The site on Thermus 50S ribosomal protein L7 posed a mixed chemical problem. Leucine, proline and tryptophan side chains lay beside charged helical residues and a glycine-rich loop that offered mostly backbone, so a binder had to cover nonpolar surface without stranding polar groups.

Target sequence: MAKHVPIRMCVACRKRRPKGELLRILLMPEGFRLDPTGKLPGRGAYVCPDNPECWTEKKLRRFAGARARALSEALVTLLGGTDGQNTHLPAG

Starting antibody Fv: VH: QVQLVQSGAEVKKPGASVKVSCKASGYTFTDSSIHWVRQAPGQGLEWMGGINIRFNYIKYAPRLQDRVTMTRDTSTSTVYMELSSLRSEDTAVYYCANSQKGGFAYWGQGTTVTVSS VL: DVVMTQSPLSLPVTLGQPASISCKSSQSLVSSSGINKLNWFQQRPGQSPRRLIYEGSKRDSGVPDRFSGSGSGTDFTLKISRVEAEDVGVYYCMQGLGLTHTFGQGTRLEIK

This is the structural model for those sequences.
């Protein structure tokens, strides 16, 4: 029997990867929240946590529209910057 | 309480490599990035790179990227920084620091690396 | 790369008098949420650096209130309202915005 591995698509580069390899973004009425542990409830979208091209405003525009710049900065800060668990984004 | 404890002093010859460890305690290891900063004698601070522990994303300072490697071991809450092809200019105190709120909240005690011919 | 420029580089101060250190960045350090990603560190002789100020103006835990940070965007200031003997050391600003980080050259504070 083949094991089922949940697959999700990165919202930036659109590559399909096992869900456990991706950073979860929670959809909220006011915007987005980053969920690095994957444990928060709710519907999620996913982004590559290991490819900074997936964190660019340009690559995020289709998914995030007017919020792409804010999402880009939050991803850079969480994944490559100097902040700890600063995961909340305000609505656009 | 948050603590970062580094390995002991090293003396190396030019062309060798050095690997410095940094063991973290007092917080959830995957909740914070660890960064390395060095300081040559009488000089200022130079950022070398950082590692996001949870996702194993690593960004190196461009000036050092060809010679530095950072790794982490989540089972021992330890990060490592390895610098290869050592030169006398690499003589410095090497610090690890964890990141919080846009900067380096807690620092290790420093590891002196001396490169002499 | 973001260049951080401190002035003065050497700052002799009389005990009990105020001190002021300037830090200028080549690019704005304001995040999209309005937060200045500027840090100040103190390094006493023979010690590891210690964070004093984060987010431009917030004192880290245990930092005396005689230390204050101000400024926004590209221009930042660290002030010590009354210098004490224990304040001797080198002070660094650092930008924490983006994927790479840079320090100012340092300001050496000495008692004259």
């Amino acid at each position: 029997m083949a094991k089922h591995v949940p697959i999700r698509m990165c919202v930036a580069c659109r590559k399909r990867r096992p869900k456990g390899e991706l950073l979860r973004i929670l959809l909220m009425p006011e915007g987005f929240r980053l969920d690095p542990t994957g444990k928060l409830p709710g519907r999620g979208a996913y982004v590559c946590p290991d490819n900074p091209e997936c964190w660019t405003e340009k690559k995020l525009r289709r998914f995030a529209g007017a919020r792409a710049r804010a999402l880009s900065e939050a991803l850079v800060t969480l994944l490559g910057g100097t902040d700890g668990q600063n995961t909340h984004l305000p609505a656009g | 309480q948050v603590q970062l404890v580094q390995s002991g002093a090293e003396v190396k010859k030019p062309g060798a490599s050095v690997k410095v460890s940094c063991k973290a305690s007092g917080y959830t290891f995957t909740d914070s990035s660890i960064h390395w900063v060095r300081q040559a004698p009488g000089q200022g601070l130079e950022w070398m790179g950082g590692i996001n522990i949870r996702f194993n994303y690593i960004k190196y300072a461009p000036r050092l990227q060809d010679r530095v490697t950072m790794t982490r071991d989540t089972s021992t809450s330890t990060v490592y920084m390895e610098l290869s092809s050592l030169r006398s200019e690499d003589t410095a105190v090497y610090y690890c620091a964890n990141s919080q709120k846009g900067g380096f909240a807690y620092w290790g005690q420093g590891t002196t690396v001396t490169v002499s011919s | 790369d973001v260049v951080m420029t401190q002035s003065p580089l050497s700052l002799p101060v009389t005990l009990g008098q105020p001190a002021s250190i300037s830090c200028k960045s080549s690019q704005s350090l304001v995040s999209s949420s309005g937060i200045n990603k500027l840090n100040w560190f103190q390094q006493r002789p023979g010690q590891s650096p210690r964070r004093l100020i984060y987010e431009g103006s917030k004192r880290d835990s245990g930092v005396p209130d005689r230390f204050s940070g101000s400024g926004s965007g590209t221009d930042f200031t660290l002030k010590i309202s009354r210098v004490e003997a224990e304040d001797v050391g080198v002070y660094y600003c650092m930008q924490g915005l983006g994927l790479t980080h840079t320090f100012g050259q340092g300001t050496r504070l000495e008692i004259k």

None of these antibodies was made or assayed; their structures and binding outcomes were all computed. Heavy- and light-chain residues carry the prefixes H: and L:, target residues have none, and numbering is sequential along each chain. Each candidate was built on and compared with the template, the best design up to that point.

## Candidate 1: L:L97I

L:L97I, in CDR-L3, made the antibody far less likely to bind, by the model. The leucine had no stable target contact, and the isoleucine variant could not be placed reliably. Branching next to the backbone may have disturbed the loop, but the contacts offered no explanation.

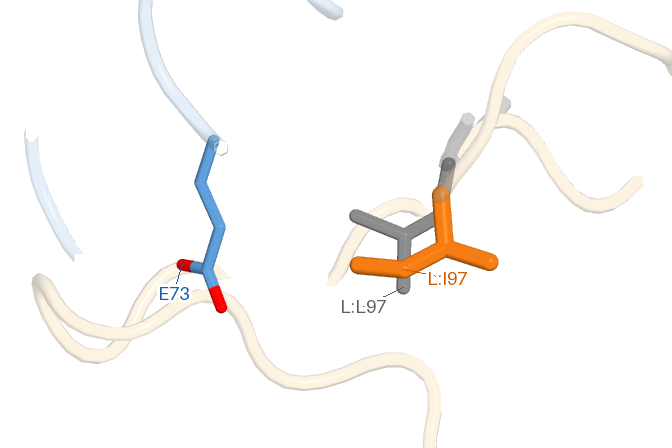
L:L97I is shown near E73, with the old side chain gray, the new one orange and the target blue. Here and below, any dashes link polar atoms that lie close in one sampled model; the text follows the consensus of the predictions, so the two can differ.

## Candidate 2: H:Y57F

H:Y57F left predicted affinity about the same and was not kept. Either ring at this CDR-H2 position lay against D50, P52, W55 and G80, and L:L99 now also reached P52. The tyrosine hydroxyl therefore seemed dispensable.

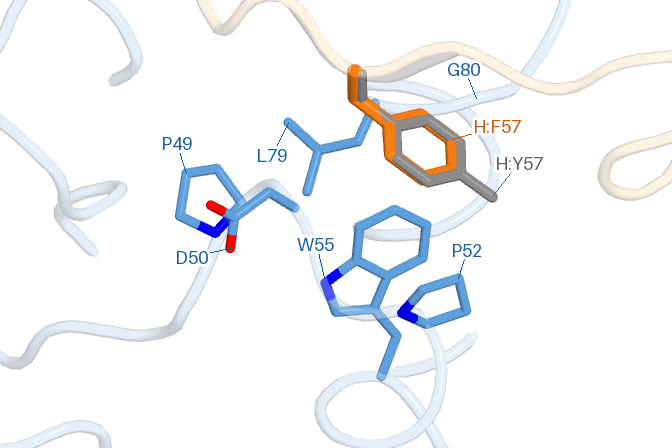
H:Y57F is shown with P49, D50, P52, W55, L79 and G80.

## Candidate 3: L:L99Q

The CDR-L3 mutation L:L99Q was expected to reduce affinity. Glutamine met W55, V76 and G80 just as leucine had, and H:S33 gained a hydrogen bond to the G81 backbone. A polar amide was probably a poorer match for this nonpolar patch, and leucine stayed.

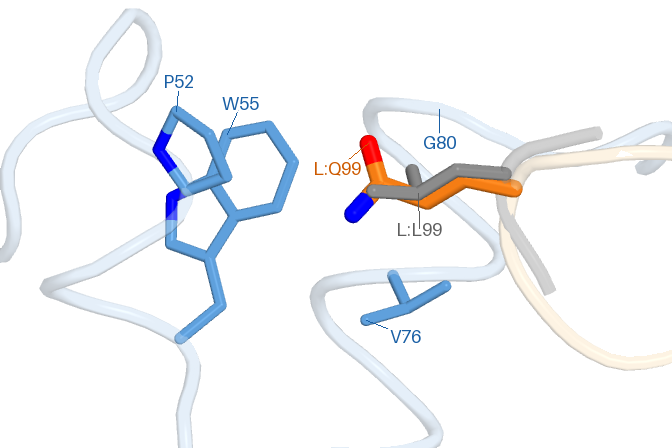
L:L99Q appears beside P52, W55, V76 and G80.

## Candidate 4: H:S99H

With H:S99H, the model judged binding much less likely. The small CDR-H3 serine had rested against T82, whereas histidine yielded no dependable complex. The ring may have been too large to fit beside the target loop.

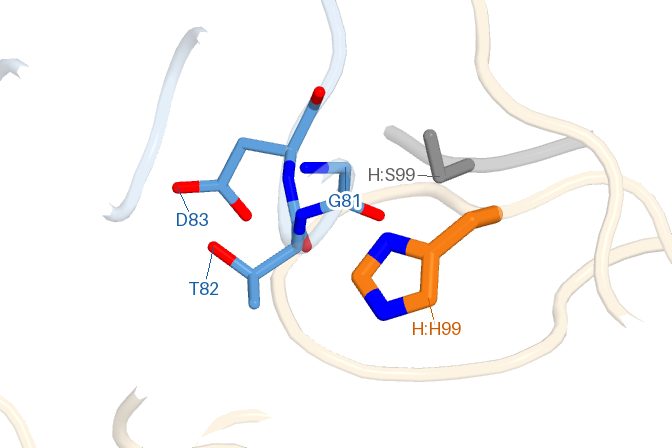
H:S99H is drawn with G81, T82 and D83.

## Candidate 5: H:Q100Y

H:Q100Y was about as likely to bind as the template, by the model, and was set aside. Glutamine and tyrosine made the same backbone-to-backbone hydrogen bond from CDR-H3 to T82, which plausibly explained why the side chain mattered little.

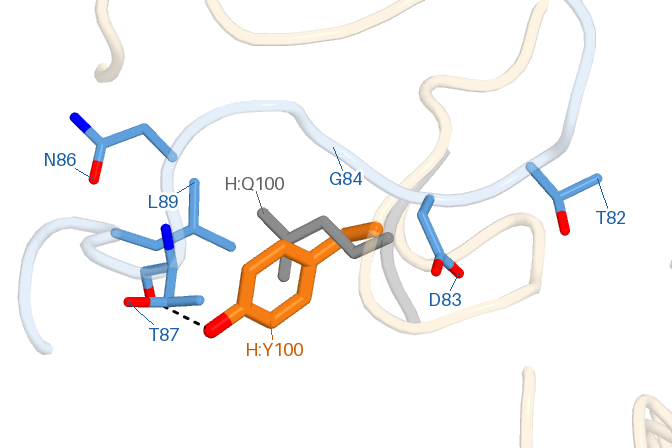
H:Q100Y is shown near T82, D83, G84, N86, T87 and L89.

## Candidate 6: H:S99K

A large reduction in affinity was expected from H:S99K. In place of serine's contact with T82, lysine gave no trustworthy bound arrangement. As with histidine, crowding was a likely cause, perhaps compounded here by burying a charge.

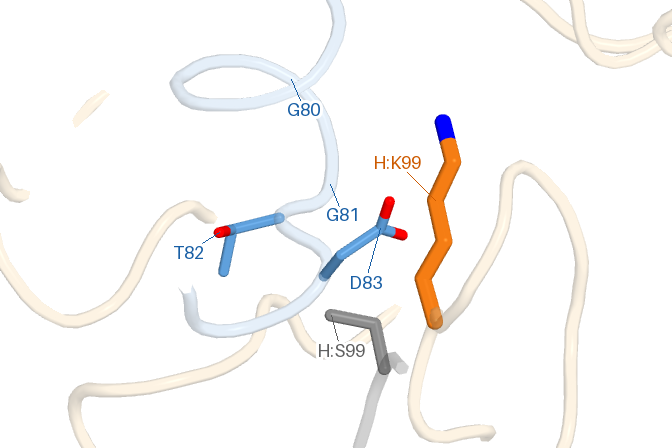
H:S99K appears with G80, G81, T82 and D83.

## Candidate 7: L:S31T

L:S31T was expected to enhance affinity and became the template. Both serine and threonine at this CDR-L1 position only grazed E73, so the local contact did not explain the gain. Elsewhere, H:S33 settled against G81, L:L99 reached P52, and H:S99 traded its T82 contact for a hydrogen bond to the G81 backbone. H:N52 lost its bond to the L79 backbone, and H:Y57 left G80. The added methyl may have shifted how the antibody sat.

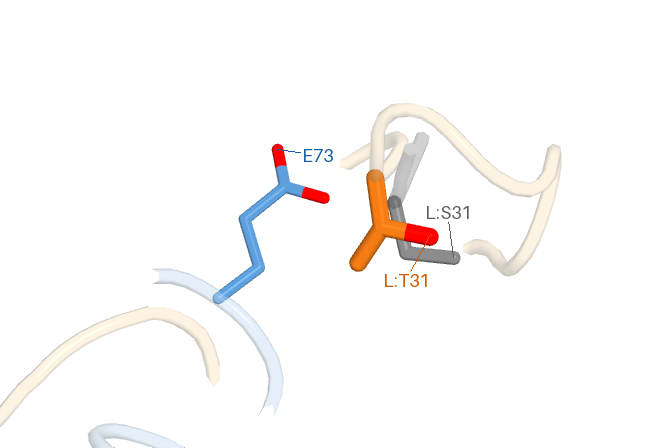
L:S31T is shown beside E73.

## Candidate 8: L:S32D

L:S32D was expected to reduce affinity sharply. The CDR-L1 serine had touched R69 and hydrogen-bonded to E73 through both backbone and side chain. Aspartate kept the backbone bond and added a salt bridge to R69, while H:S99 gained a bond to the T82 backbone. Losing the hydroxyl's bond and setting a negative charge beside E73 apparently outweighed these additions.

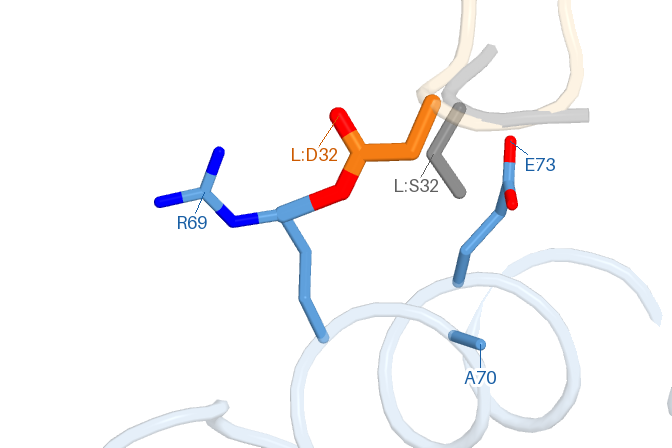
L:S32D is drawn with R69, A70 and E73.

## Candidate 9: L:G96T

By the model, L:G96T made binding more likely, and it was carried forward. Glycine at this CDR-L3 position had only brushed T82 in the template, whereas threonine packed against it. H:S99 also regained T82, H:G103 formed a backbone-to-backbone hydrogen bond with it, and L:K37 bonded to T77. The new side chain probably filled a gap beside the target loop.

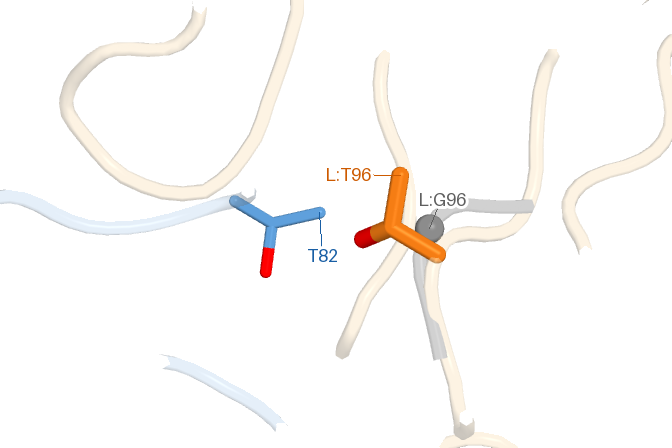
L:G96T appears next to T82.

## Candidate 10: H:K101L

Expected affinity was essentially unchanged by H:K101L, so the template stood. The CDR-H3 lysine had skimmed T82 and D83, and leucine skimmed only T82. H:H35 gained packing against G81 while H:N52 lost it against L79. The lysine's charge seemed to contribute little, despite the nearby aspartate.

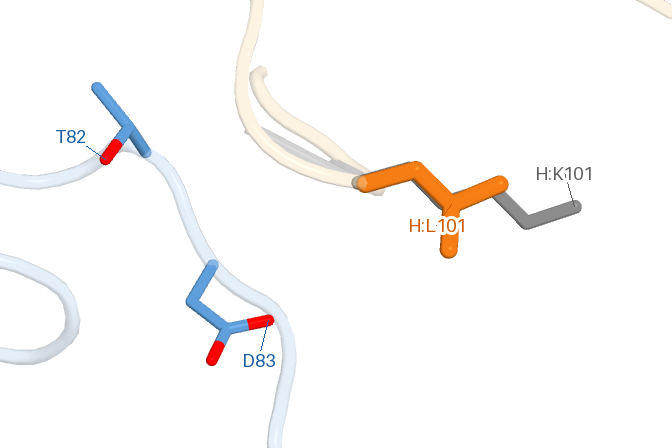
H:K101L is shown with T82 and D83.

## Candidate 11: H:N52H/H:G102L

The pair H:N52H/H:G102L was expected to enhance affinity and became the new template. In CDR-H2, histidine kept asparagine's contact with L79 but dropped its hydrogen bond to the L78 backbone. In CDR-H3, leucine exchanged glycine's backbone bond to T82 for glancing contact with T82, D83 and G84. H:S99 and H:G103 also let go of T82, while H:R54 reached T37 and H:Y57 reached L79. Better packing by CDR-H2 may have repaid the lost bonds, but neither mutation was assessed alone.

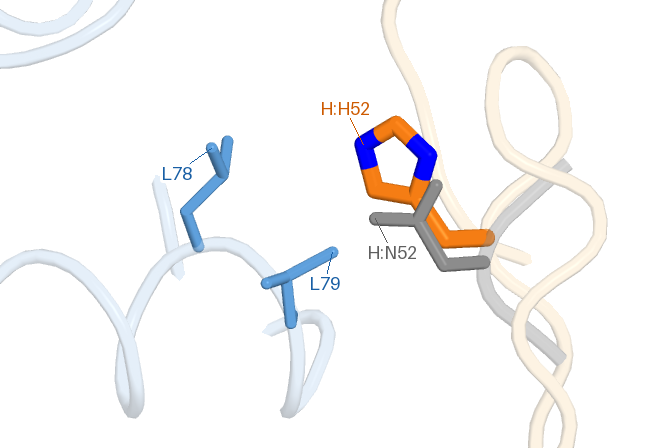
H:N52H is drawn beside L78 and L79.

## Candidate 12: H:F55Y

H:F55Y left the antibody much less likely to bind, according to the model. The CDR-H2 phenylalanine had nestled against L23, P36 and P49. Tyrosine retained these, added L79 and hydrogen-bonded to the P36 backbone, although H:R54 lost T37. The contacts did not readily explain so large a drop; the hydroxyl may have been costly to accommodate in this nonpolar patch.

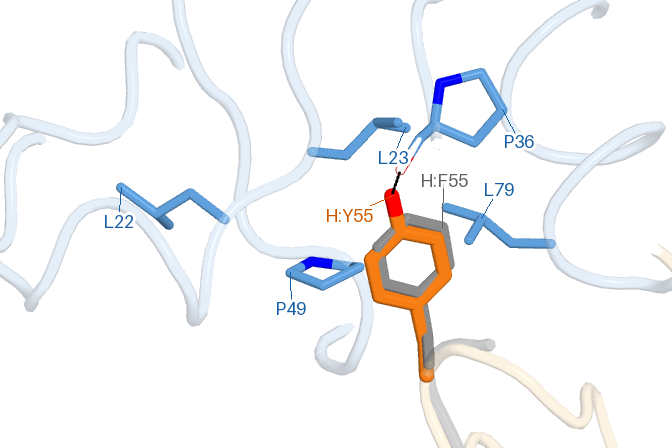
H:F55Y appears among L22, L23, P36, P49 and L79.

## Candidate 13: L:S32W

For L:S32W, the prediction was greatly reduced affinity. Tryptophan preserved the R69 contact and the backbone bond to E73 and extended to A70, but lost serine's side-chain bond to E73. Aspartate had lost the same bond, suggesting that the small hydroxyl donor mattered more than added surface.

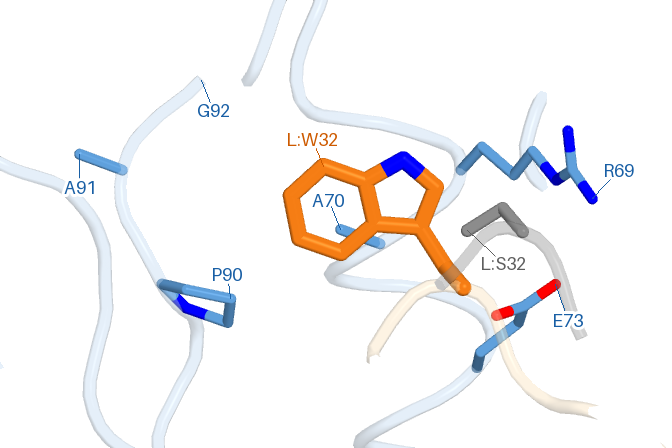
L:S32W is shown with R69, A70, E73, P90, A91 and G92.

## Candidate 14: L:H101S

L:H101S made binding far less likely in the model. The CDR-L3 histidine had hydrogen-bonded to the G80 backbone, whereas the shorter serine touched and bonded to T82. H:H35 and H:W47 also met T82, H:K59 bonded to the G80 backbone, and H:S33 lost G81. This rearrangement apparently could not replace histidine's hold on the loop.

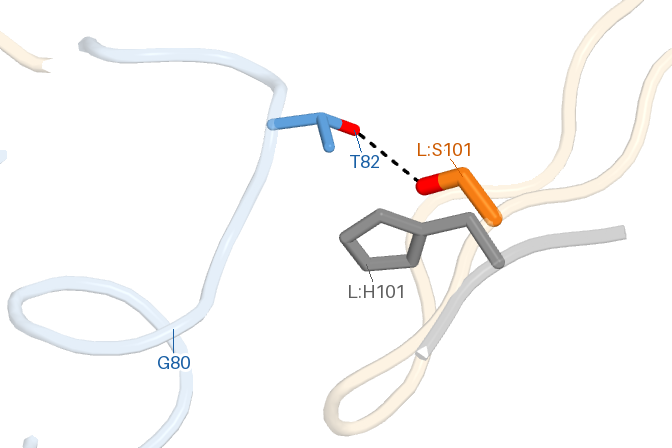
L:H101S is drawn with G80 and T82.

## Candidate 15: H:D31T/H:H35V

Together, H:D31T/H:H35V in CDR-H1 had little effect on predicted affinity and were not adopted. Threonine leaned on P36 and T37, where aspartate had hardly reached T37. Valine gave up histidine's hydrogen bond and close packing with G81. H:R54 swapped its packing against P36 and T37 for bonds to the G20 and P36 backbones, and H:F55 gained L22. Gains and losses may have cancelled, or both mutations may have mattered little.

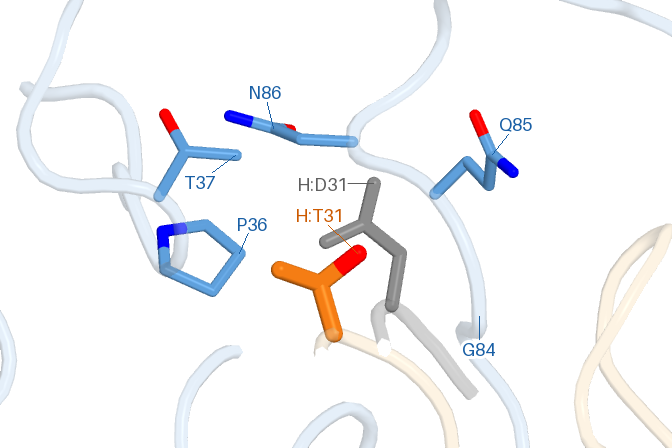
H:D31T appears with P36, T37, G84, Q85 and N86.

## Candidate 16: H:R54Y

H:R54Y was expected to reduce affinity steeply. Arginine had stretched from CDR-H2 across P36 and T37, while tyrosine made only faint contact with P36. A rigid ring probably could not follow this surface as the long, flexible side chain had.

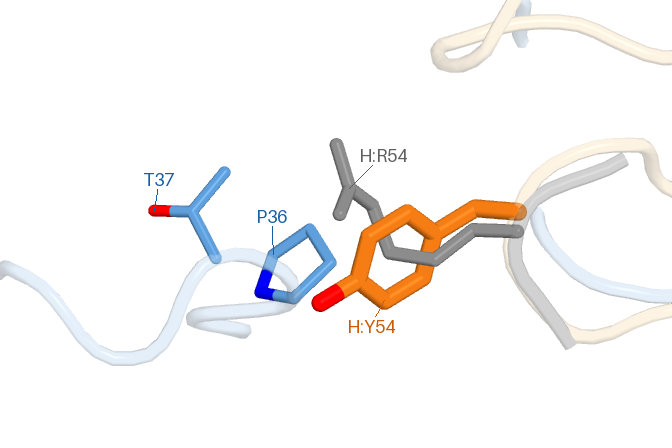
H:R54Y is shown beside P36 and T37.

## Candidate 17: H:F55V

The model rated H:F55V far less likely to bind. Phenylalanine had covered L23, P36 and P49, and with valine no reliable complex emerged. Valine was presumably too short to span them. Taken with the tyrosine result, this suggested a need for a full, wholly nonpolar ring.

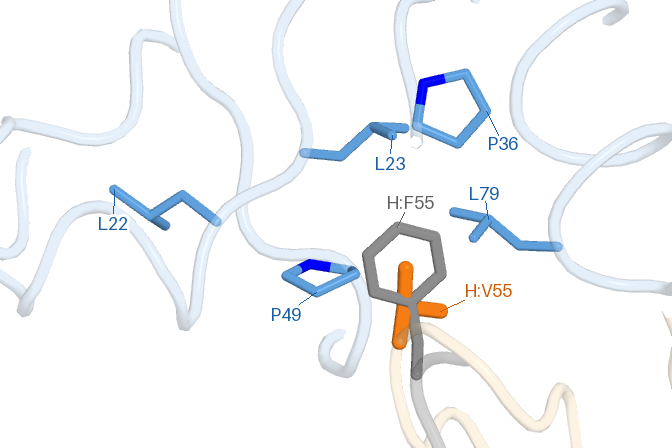
H:F55V is drawn among L22, L23, P36, P49 and L79.

## Candidate 18: H:G50R/H:S99T

H:G50R/H:S99T was expected to reduce affinity greatly. The CDR-H2 glycine had made no lasting contact, whereas arginine pressed against G80 and bonded to its backbone. Threonine kept serine's G81 contact, bonded to that backbone and touched T82, but H:Y57 lost L79. Crowding would fit the other H:S99 variants, although the loss could not be assigned to either mutation.

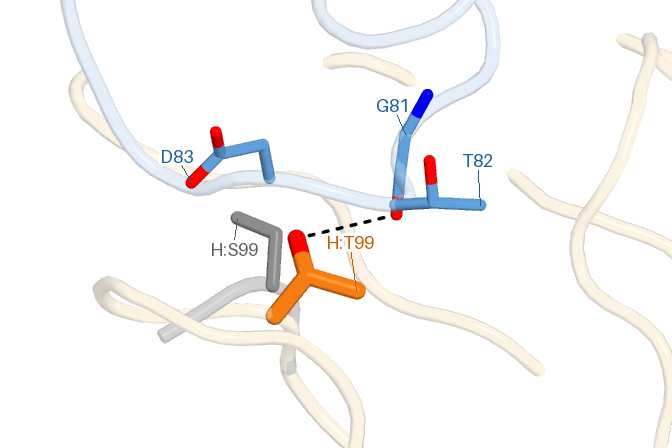
H:S99T appears with G81, T82 and D83.

## The resulting design

The best design overall was candidate 11, which carried L:S31T/L:G96T/H:N52H/H:G102L. By the model, it was far more likely to bind than the starting antibody, and its interface was predicted with confidence.

Final sequence: VH: QVQLVQSGAEVKKPGASVKVSCKASGYTFTDSSIHWVRQAPGQGLEWMGGIHIRFNYIKYAPRLQDRVTMTRDTSTSTVYMELSSLRSEDTAVYYCANSQKLGFAYWGQGTTVTVSS VL: DVVMTQSPLSLPVTLGQPASISCKSSQSLVTSSGINKLNWFQQRPGQSPRRLIYEGSKRDSGVPDRFSGSGSGTDFTLKISRVEAEDVGVYYCMQTLGLTHTFGQGTRLEIK

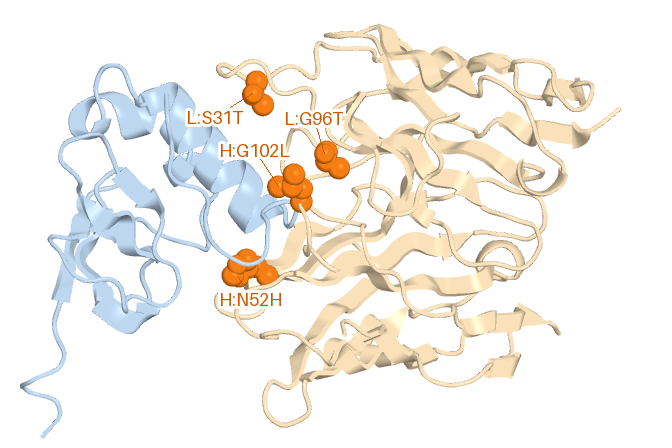
The whole final complex is shown with the target pale blue, the binder pale orange and side chains that differ from the start as orange spheres.

On the target's nonpolar surface, the predictions favored phenylalanine at H:55 against L23, P36 and P49, an aromatic ring at H:57 against P52 and W55, and leucine at L:99 against W55 and V76. Flexible H:R54 suited P36 and T37. The preferred polar anchors were serine at L:32 for E73 and histidine at L:101 for the G80 backbone. Around G81 and T82, the model favored a small serine at H:99 and threonine at L:96. Threonine at L:31 seemed to help indirectly, and H:H52 and H:L102 were supported only as a pair.

H:100 and H:101 tolerated the mutations tried. The predictions disfavored bulk at H:99, polar groups at H:55 or L:99, an acid or large ring at L:32, and isoleucine at L:97. An extra hydrogen bond or salt bridge was a poor guide by itself, since several candidates gained one while their predicted affinity fell.